# Redesigning a nanobody against an archaeal acylphosphatase

The target was acylphosphatase from a Thermoplasmata archaeon: MTASGRVDEVGVRLVFTGRVQGVYFRMNTKEEALRLGLRGWVRNLPDGRVEAWVEGDRRAVGQLLEYCQGDIPNAQVDMVDMEEGTISGDYPSFEIRM

The starting nanobody, numbered sequentially like the target: QVQLQESGGGLVQAGGSLRLSCAASGRTSSINAMGWFRQAPGKEREFVAAIQLLLDYTNYADSVKGRFTISRDNAKNTVYLQMNSLKPEDTAVYYCAAIRGLTRNYKASYWGQGTQVTVSS

Here is the predicted structure of the unmutated complex.
Amino acid sequence: MTASGRVDEVGVRLVFTGRVQGVYFRMNTKEEALRLGLRGWVRNLPDGRVEAWVEGDRRAVGQLLEYCQGDIPNAQVDMVDMEEGTISGDYPSFEIRM
Amino acid sequence: QVQLQESGGGLVQAGGSLRLSCAASGRTSSINAMGWFRQAPGKEREFVAAIQLLLDYTNYADSVKGRFTISRDNAKNTVYLQMNSLKPEDTAVYYCAAIRGLTRNYKASYWGQGTQVTVSS
Repeated sequence: MTASGRVDEVGVRLVFTGRVQGVYFRMNTKEEALRLGLRGWVRNLPDGRVEAWVEGDRRAVGQLLEYCQGDIPNAQVDMVDMEEGTISGDYPSFEIRM
Repeated sequence: QVQLQESGGGLVQAGGSLRLSCAASGRTSSINAMGWFRQAPGKEREFVAAIQLLLDYTNYADSVKGRFTISRDNAKNTVYLQMNSLKPEDTAVYYCAAIRGLTRNYKASYWGQGTQVTVSS
């Protein structure tokens, strides 16, 4: 239940596979997430993938996903794994995480 | 481990409408999107429409935009394809597809058996 009446919000864990490290992927993801009003984080994984937690408006999350798959210069996303999670309220903004 | 069951195909006159349904069962928790592909005789299977089950984001082939609408029920286990303003070139076997991961090209991981749609002139 959303006490605030925000029934269109979703939280998702994303894992991006491809040429996604060393190409400013996290920085571009953060900048676009902030533009879209999304909350969460993005980080590099040791295996070369990028992981993110994204929460906010359902349509905005979809726009971020489209952006990351095709609009980040020099990046190439081969696969995105997505799993719904529980919005926690722990993320006041969107940040790059170590 | 995912089963897809289509229904709603049939014969319809040009200009008419049909609504296809696809129910998913089994281990559906790993499915991120569902959609429809079609295959006319002698042609390769082509993408028609998809909906991302969590985000409700939809995508359509250019040839069906404005005429077809994909939707889903609240349980996220059934998707529908409302087909309006049907043309003879829409005649095909329509296949429900489930997509485990996401790519811009919507590669299906599971397929239904298909349902025939025939549009007469």

All structures and binding outcomes here are predictions, untested by experiment.

## Trial 1: N59Q, G101R

With N59Q and G101R, predicted affinity improved. In the binder's CDR3, G101 had only grazed the target, whereas arginine packed against target M79 and formed a salt bridge with D81. That probably outweighed the loss of binder N32's hydrogen bond to the target's M82 backbone. Position 59 made no steady contact either way. Both substitutions were kept, making this design the parent.

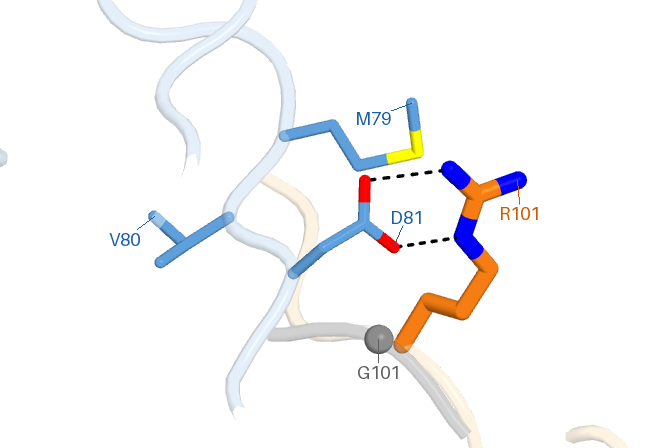
G101R beside target M79, V80 and D81, with the old side chain gray, the new one orange and the target blue. Throughout, dashed lines are the polar contacts of just the one model drawn; the text counts only contacts that most of the models share.

## Trial 2: Y57V, R101I, R104D

Y57V, R101I and R104D seemed to hurt predicted binding badly. The model could not place the binder with confidence. The parent's arginines had paired with target D81 and D78, so removing both and adding an acid near D78 plausibly spoiled the charge match. Y57, which had rested on target L65, may also have been missed.

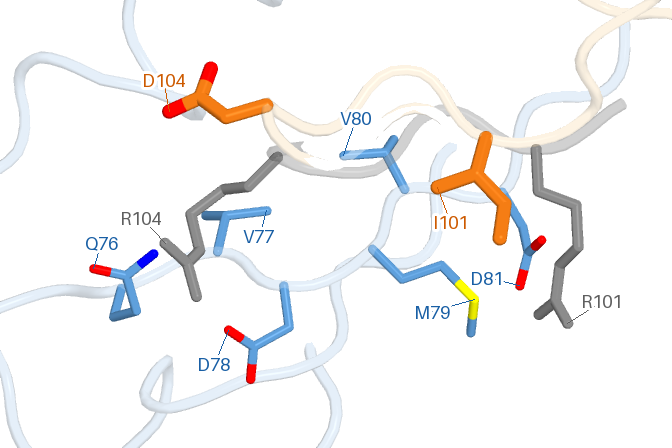
R101I and R104D with the target stretch from Q76 to D81.

## Trial 3: Y57N, Q59W, L102A

Together, Y57N, Q59W and L102A reduced predicted binding. In CDR2, N57 hydrogen-bonded to the backbone of target G62, and W59 to E66. However, A102 lost the leucine's backbone-to-backbone hydrogen bond with target V80. Alanine has the same backbone atoms, so the larger side chain may have helped position the loop.

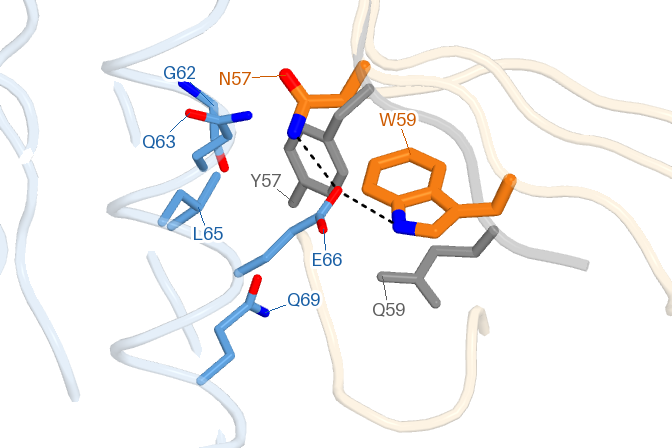
Y57N and Q59W near target G62, L65 and E66.

## Trial 4: R104P

R104P left the binder's modelled grip about as it was. Arginine had packed on target Q76 and V77 and paired with D78, while proline simply lay against D78. New contacts from binder L55 to target R58 and from Y57 to E66 may have compensated. The parent was retained.

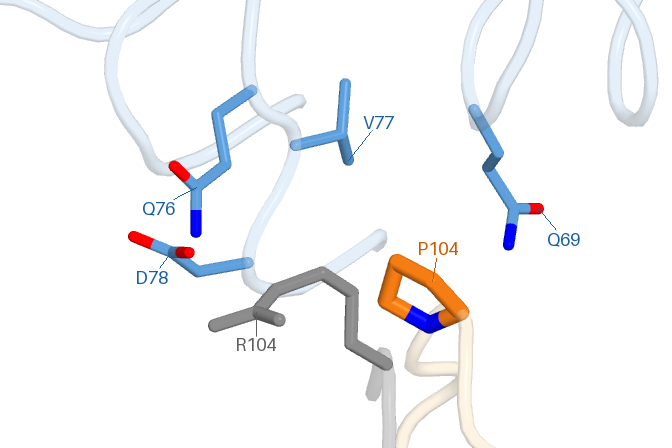
R104P beside target Q76, V77 and D78.

## Trial 5: N32Q, Q52I, T103S

Next came N32Q, Q52I and T103S, and predicted binding improved greatly. All three new residues touched the target only lightly, so their own contacts did not explain the gain. Elsewhere, binder Y57 gained packing on target Q63 and a hydrogen bond to E66, and L102 settled against M82. The loops may have seated better, though no single substitution could be credited. This became the parent.

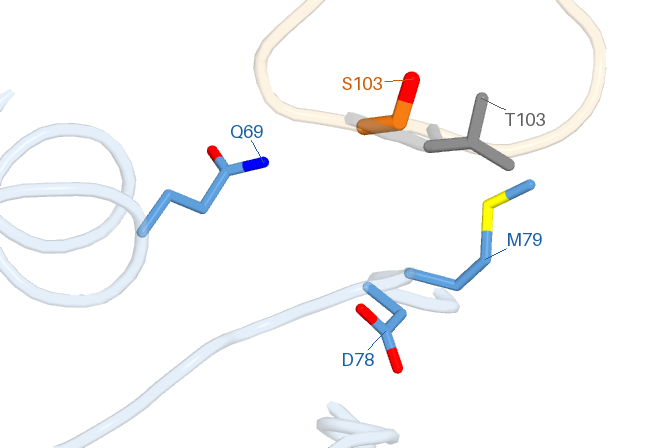
T103S near target Q69, D78 and M79.

## Trial 6: L102R

The L102R variant was predicted to bind far worse. Arginine kept the backbone bond to target V80 and added a hydrogen bond to Q69, but gave up the packing on M82. Binder L54 also lost target V10. A polar contact was apparently a poor trade for leucine's fit against methionine.

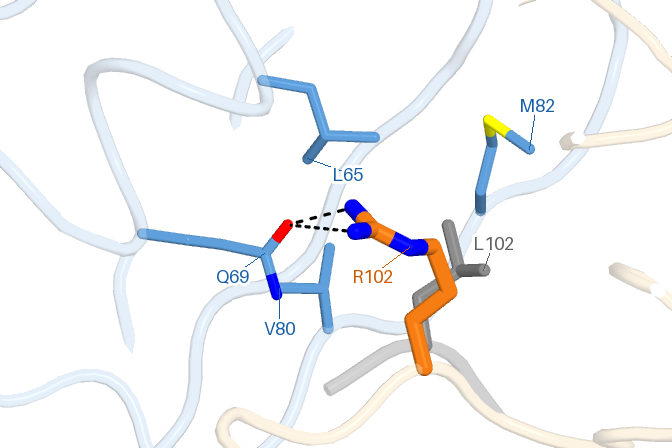
L102R among target L65, Q69, V80 and M82.

## Trial 7: L55D, R101Q, K107S

After L55D, R101Q and K107S, predicted affinity fell sharply. No reliable bound arrangement emerged. Aspartate put a charge where leucine had met the target's hydrophobic V61 and M82, and glutamine could not reproduce the salt bridge to D81. Either could have been costly, while binder K107 had no steady contact to lose.

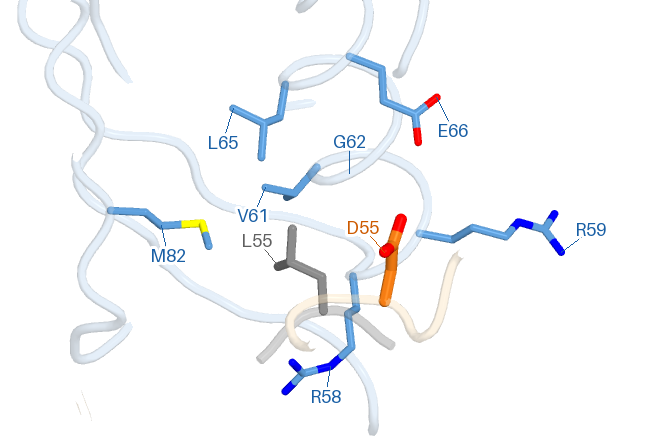
L55D with target residues including V61, L65 and M82.

## Trial 8: Y57L, S103T

Y57L and S103T appeared to weaken binding in the model. Leucine still packed on target G62 and E66 in the helix, but lost Q63 and had no hydroxyl to hydrogen-bond with E66. T103 made only glancing contacts, and neighboring L102 came off target M82. The damage could have arisen in either loop.

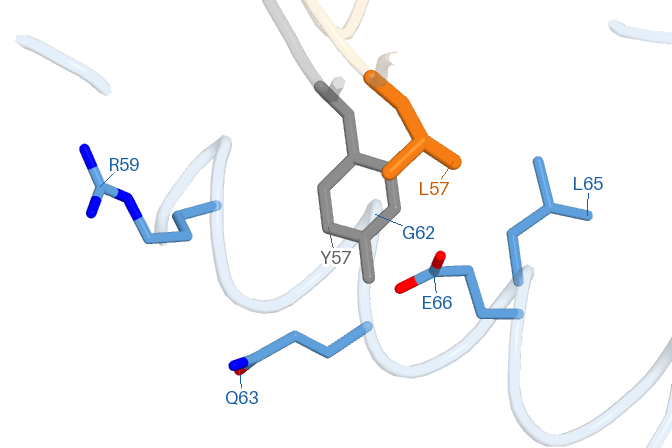
Y57L against target G62, Q63 and E66.

## Trial 9: Q32Y, L102V, K107W

The effect of Q32Y, L102V and K107W was a large drop in predicted binding. Y32, in CDR1, gained packing on target M82, and W107 made no steady contact. The likeliest cause was the shorter, beta-branched V102, which lost both M82 and the backbone bond to target V80.

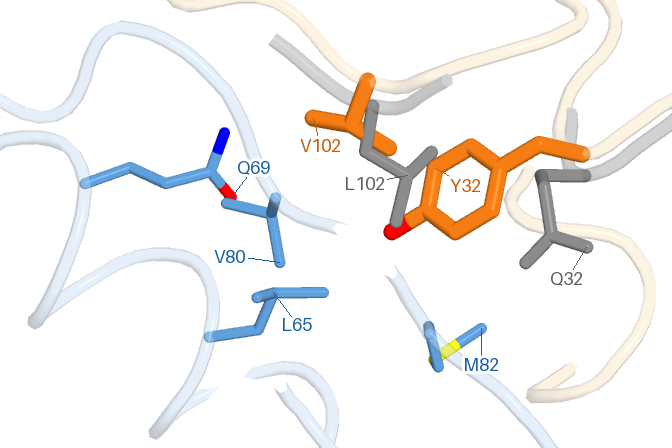
L102V and Q32Y near target Q69, V80 and M82.

## Trial 10: L55M, Y57N, R101H

L55M, Y57N and R101H left the predicted hold much looser. M55 spread along the target helix but left M82, and binder L54 lost both V10 and M82. H101 had a hydrogen bond to target D81 in place of the salt bridge. N57 bonded to target G62 and E66, evidently without making up the difference.

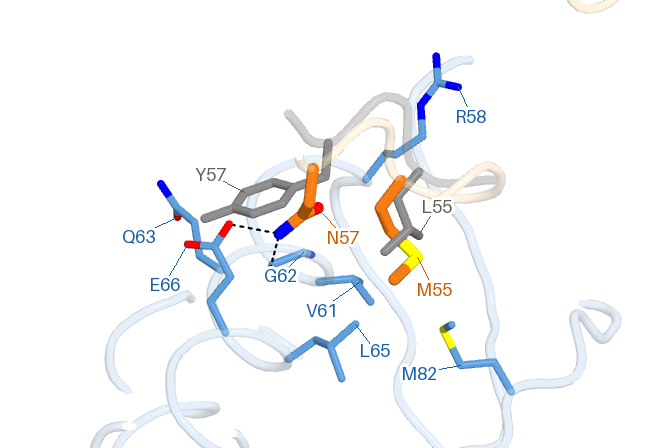
L55M and Y57N near target V61, G62, L65 and E66.

## Trial 11: L55Y

With L55Y alone, predicted binding worsened greatly. Tyrosine left target V61 and M82 for G62 and E66, hydrogen-bonding to the latter. Binder L54 lost target V10 and M82, and Y57 lost Q63. The ring probably did not fit leucine's hydrophobic niche and disturbed the rest of CDR2.

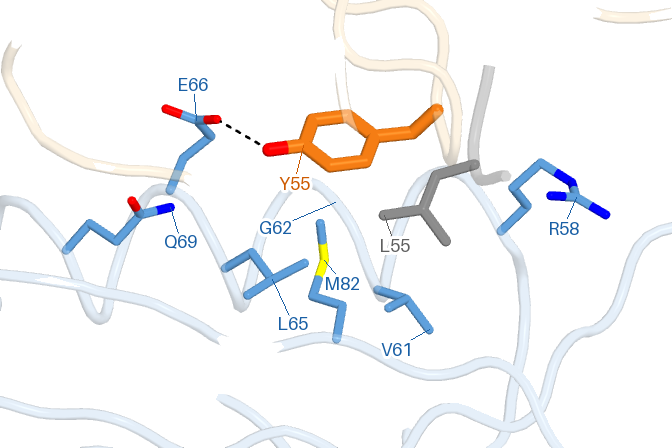
L55Y among target V61, G62, E66 and M82.

## Trial 12: L54A, R101Y

The L54A and R101Y variant was expected to bind worse. Alanine kept the backbone hydrogen bond to target R58 and the packing on E84, but no longer reached V10 or M82. Y101 lay on target M79 and D81 without a salt bridge. New contacts, including a hydrogen bond from binder Q32 to D81, apparently did not offset these losses.

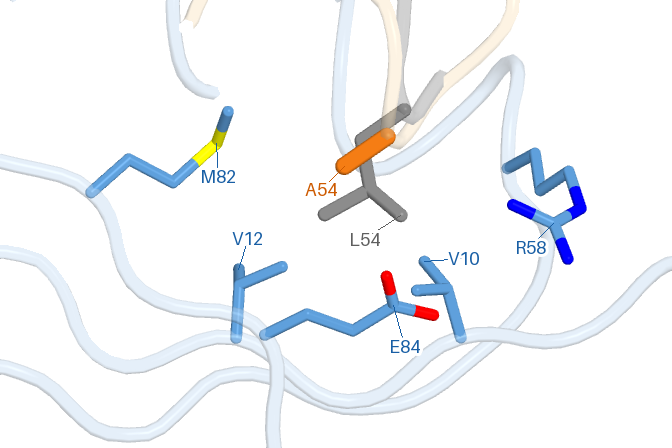
L54A near target V10, R58, M82 and E84.

## Trial 13: L54K, R101K

For L54K and R101K, computed affinity declined. K101 preserved both the packing on target M79 and the salt bridge to D81. K54 kept only its backbone bond to target R58, losing V10, M82 and E84. That pointed to the missing leucine as the likelier problem.

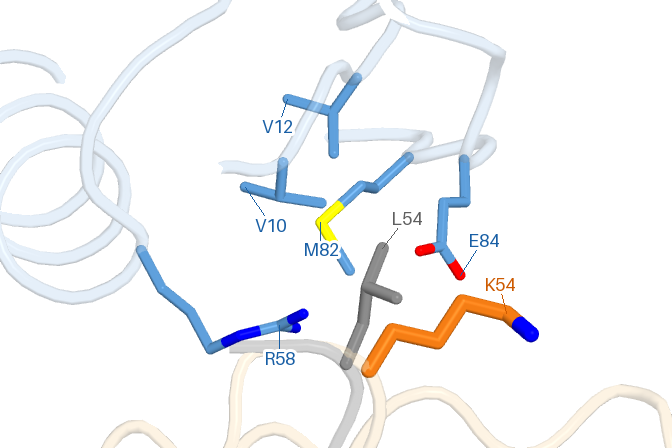
L54K near target V10, R58, M82 and E84.

## Trial 14: Q32N

Q32N seemed to matter little for predicted binding. The restored asparagine packed on target M82 and hydrogen-bonded to its backbone, while binder L55 lost M82. This suggested that the gain in trial 5 owed more to Q52I, T103S or both. The parent kept Q32.

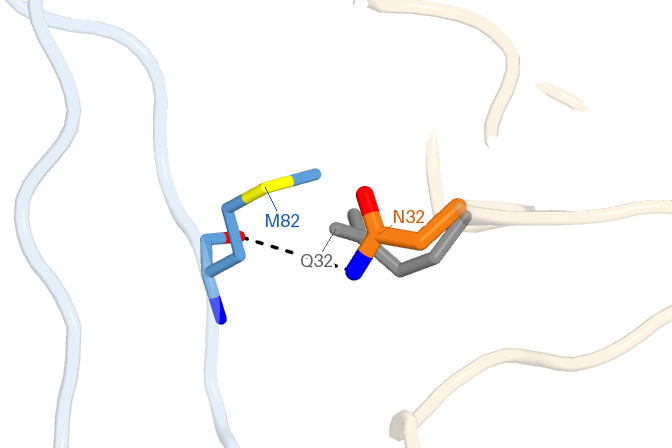
Q32N beside target M82.

## Trial 15: Q32K, N105G, K107T

Q32K, N105G and K107T left predicted binding essentially unchanged. K32 gained a salt bridge to target E83 and a hydrogen bond to the M82 backbone, with no evident benefit. Binder positions 105 and 107 had no steady contacts before or after. None was carried forward.

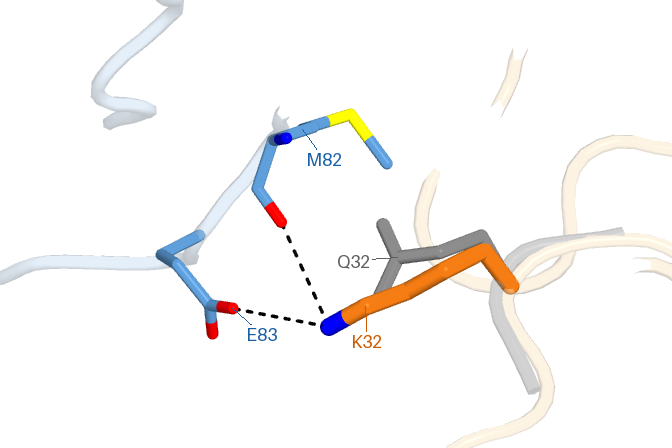
Q32K beside target M82 and E83.

## Trial 16: L55V, S103T

L55V and S103T loosened the modelled grip considerably. Valine packed on target V61 and G62 but fell short of M82, suggesting that hydrophobicity without leucine's shape was insufficient. Binder L102 also lost M82, as it had with S103T in trial 8, so the threonine may have shared the blame.

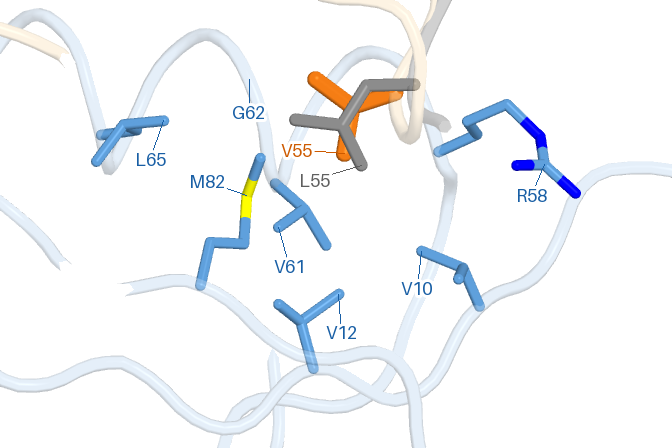
L55V near target V61, G62 and M82.

## Trial 17: R104P

R104P was tried again, now on the parent from trial 5, and predicted binding improved. Here arginine had only brushed target Q69, so unlike in trial 4 there was no salt bridge to give up. Proline packed on target Q69 and V77 and may have stiffened CDR3, while binder Q59 gained packing on E66. The substitution was kept.

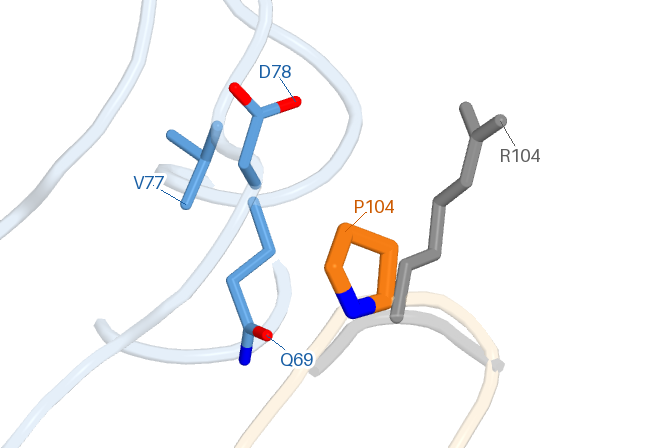
R104P beside target Q69, V77 and D78.

## The final design

The best design came from trial 17 and carried N32Q, Q52I, N59Q, G101R, T103S and R104P. It had a confidently modelled interface and was predicted to bind far better than the start.

Its sequence: QVQLQESGGGLVQAGGSLRLSCAASGRTSSIQAMGWFRQAPGKEREFVAAIILLLDYTQYADSVKGRFTISRDNAKNTVYLQMNSLKPEDTAVYYCAAIRRLSPNYKASYWGQGTQVTVSS

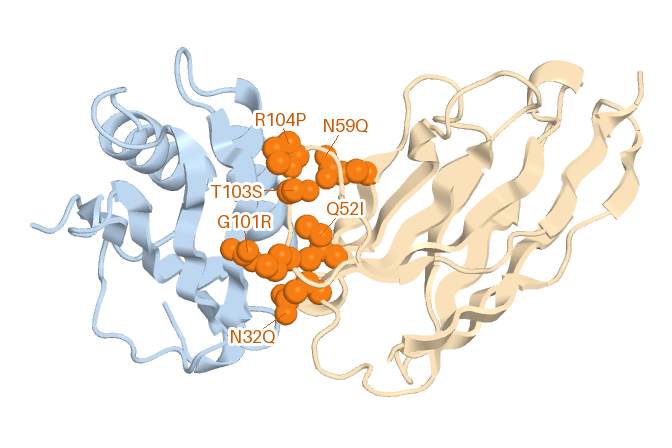
The final complex, with the target pale blue, the binder pale orange and side chains that differ from the start as orange spheres.

## What this target wants

The predictions favor leucines at binder positions 54, 55 and 102, gathered around target M82. L54 also covers target V10 and bonds to R58 through its backbone, L55 covers V61, and L102 pairs backbones with the strand at V80. Every design that replaced one of them fared worse, although only L55Y and L102R were tested alone.

Around that hydrophobic core, the predictions favor a positive side chain at binder position 101 to meet target D81, with arginine the best supported. Y57 and Q59 supply hydrogen bonds to E66 on the target helix. Proline suits binder position 104 once arginine's salt bridge is gone, and I52 and S103 are best kept together. Position 32 tolerates asparagine, glutamine or lysine.

The predictions argue against changing the size or charge of the three leucines, removing positive charge opposite the target's acidic strand, or trading packing on M82 for extra hydrogen bonds.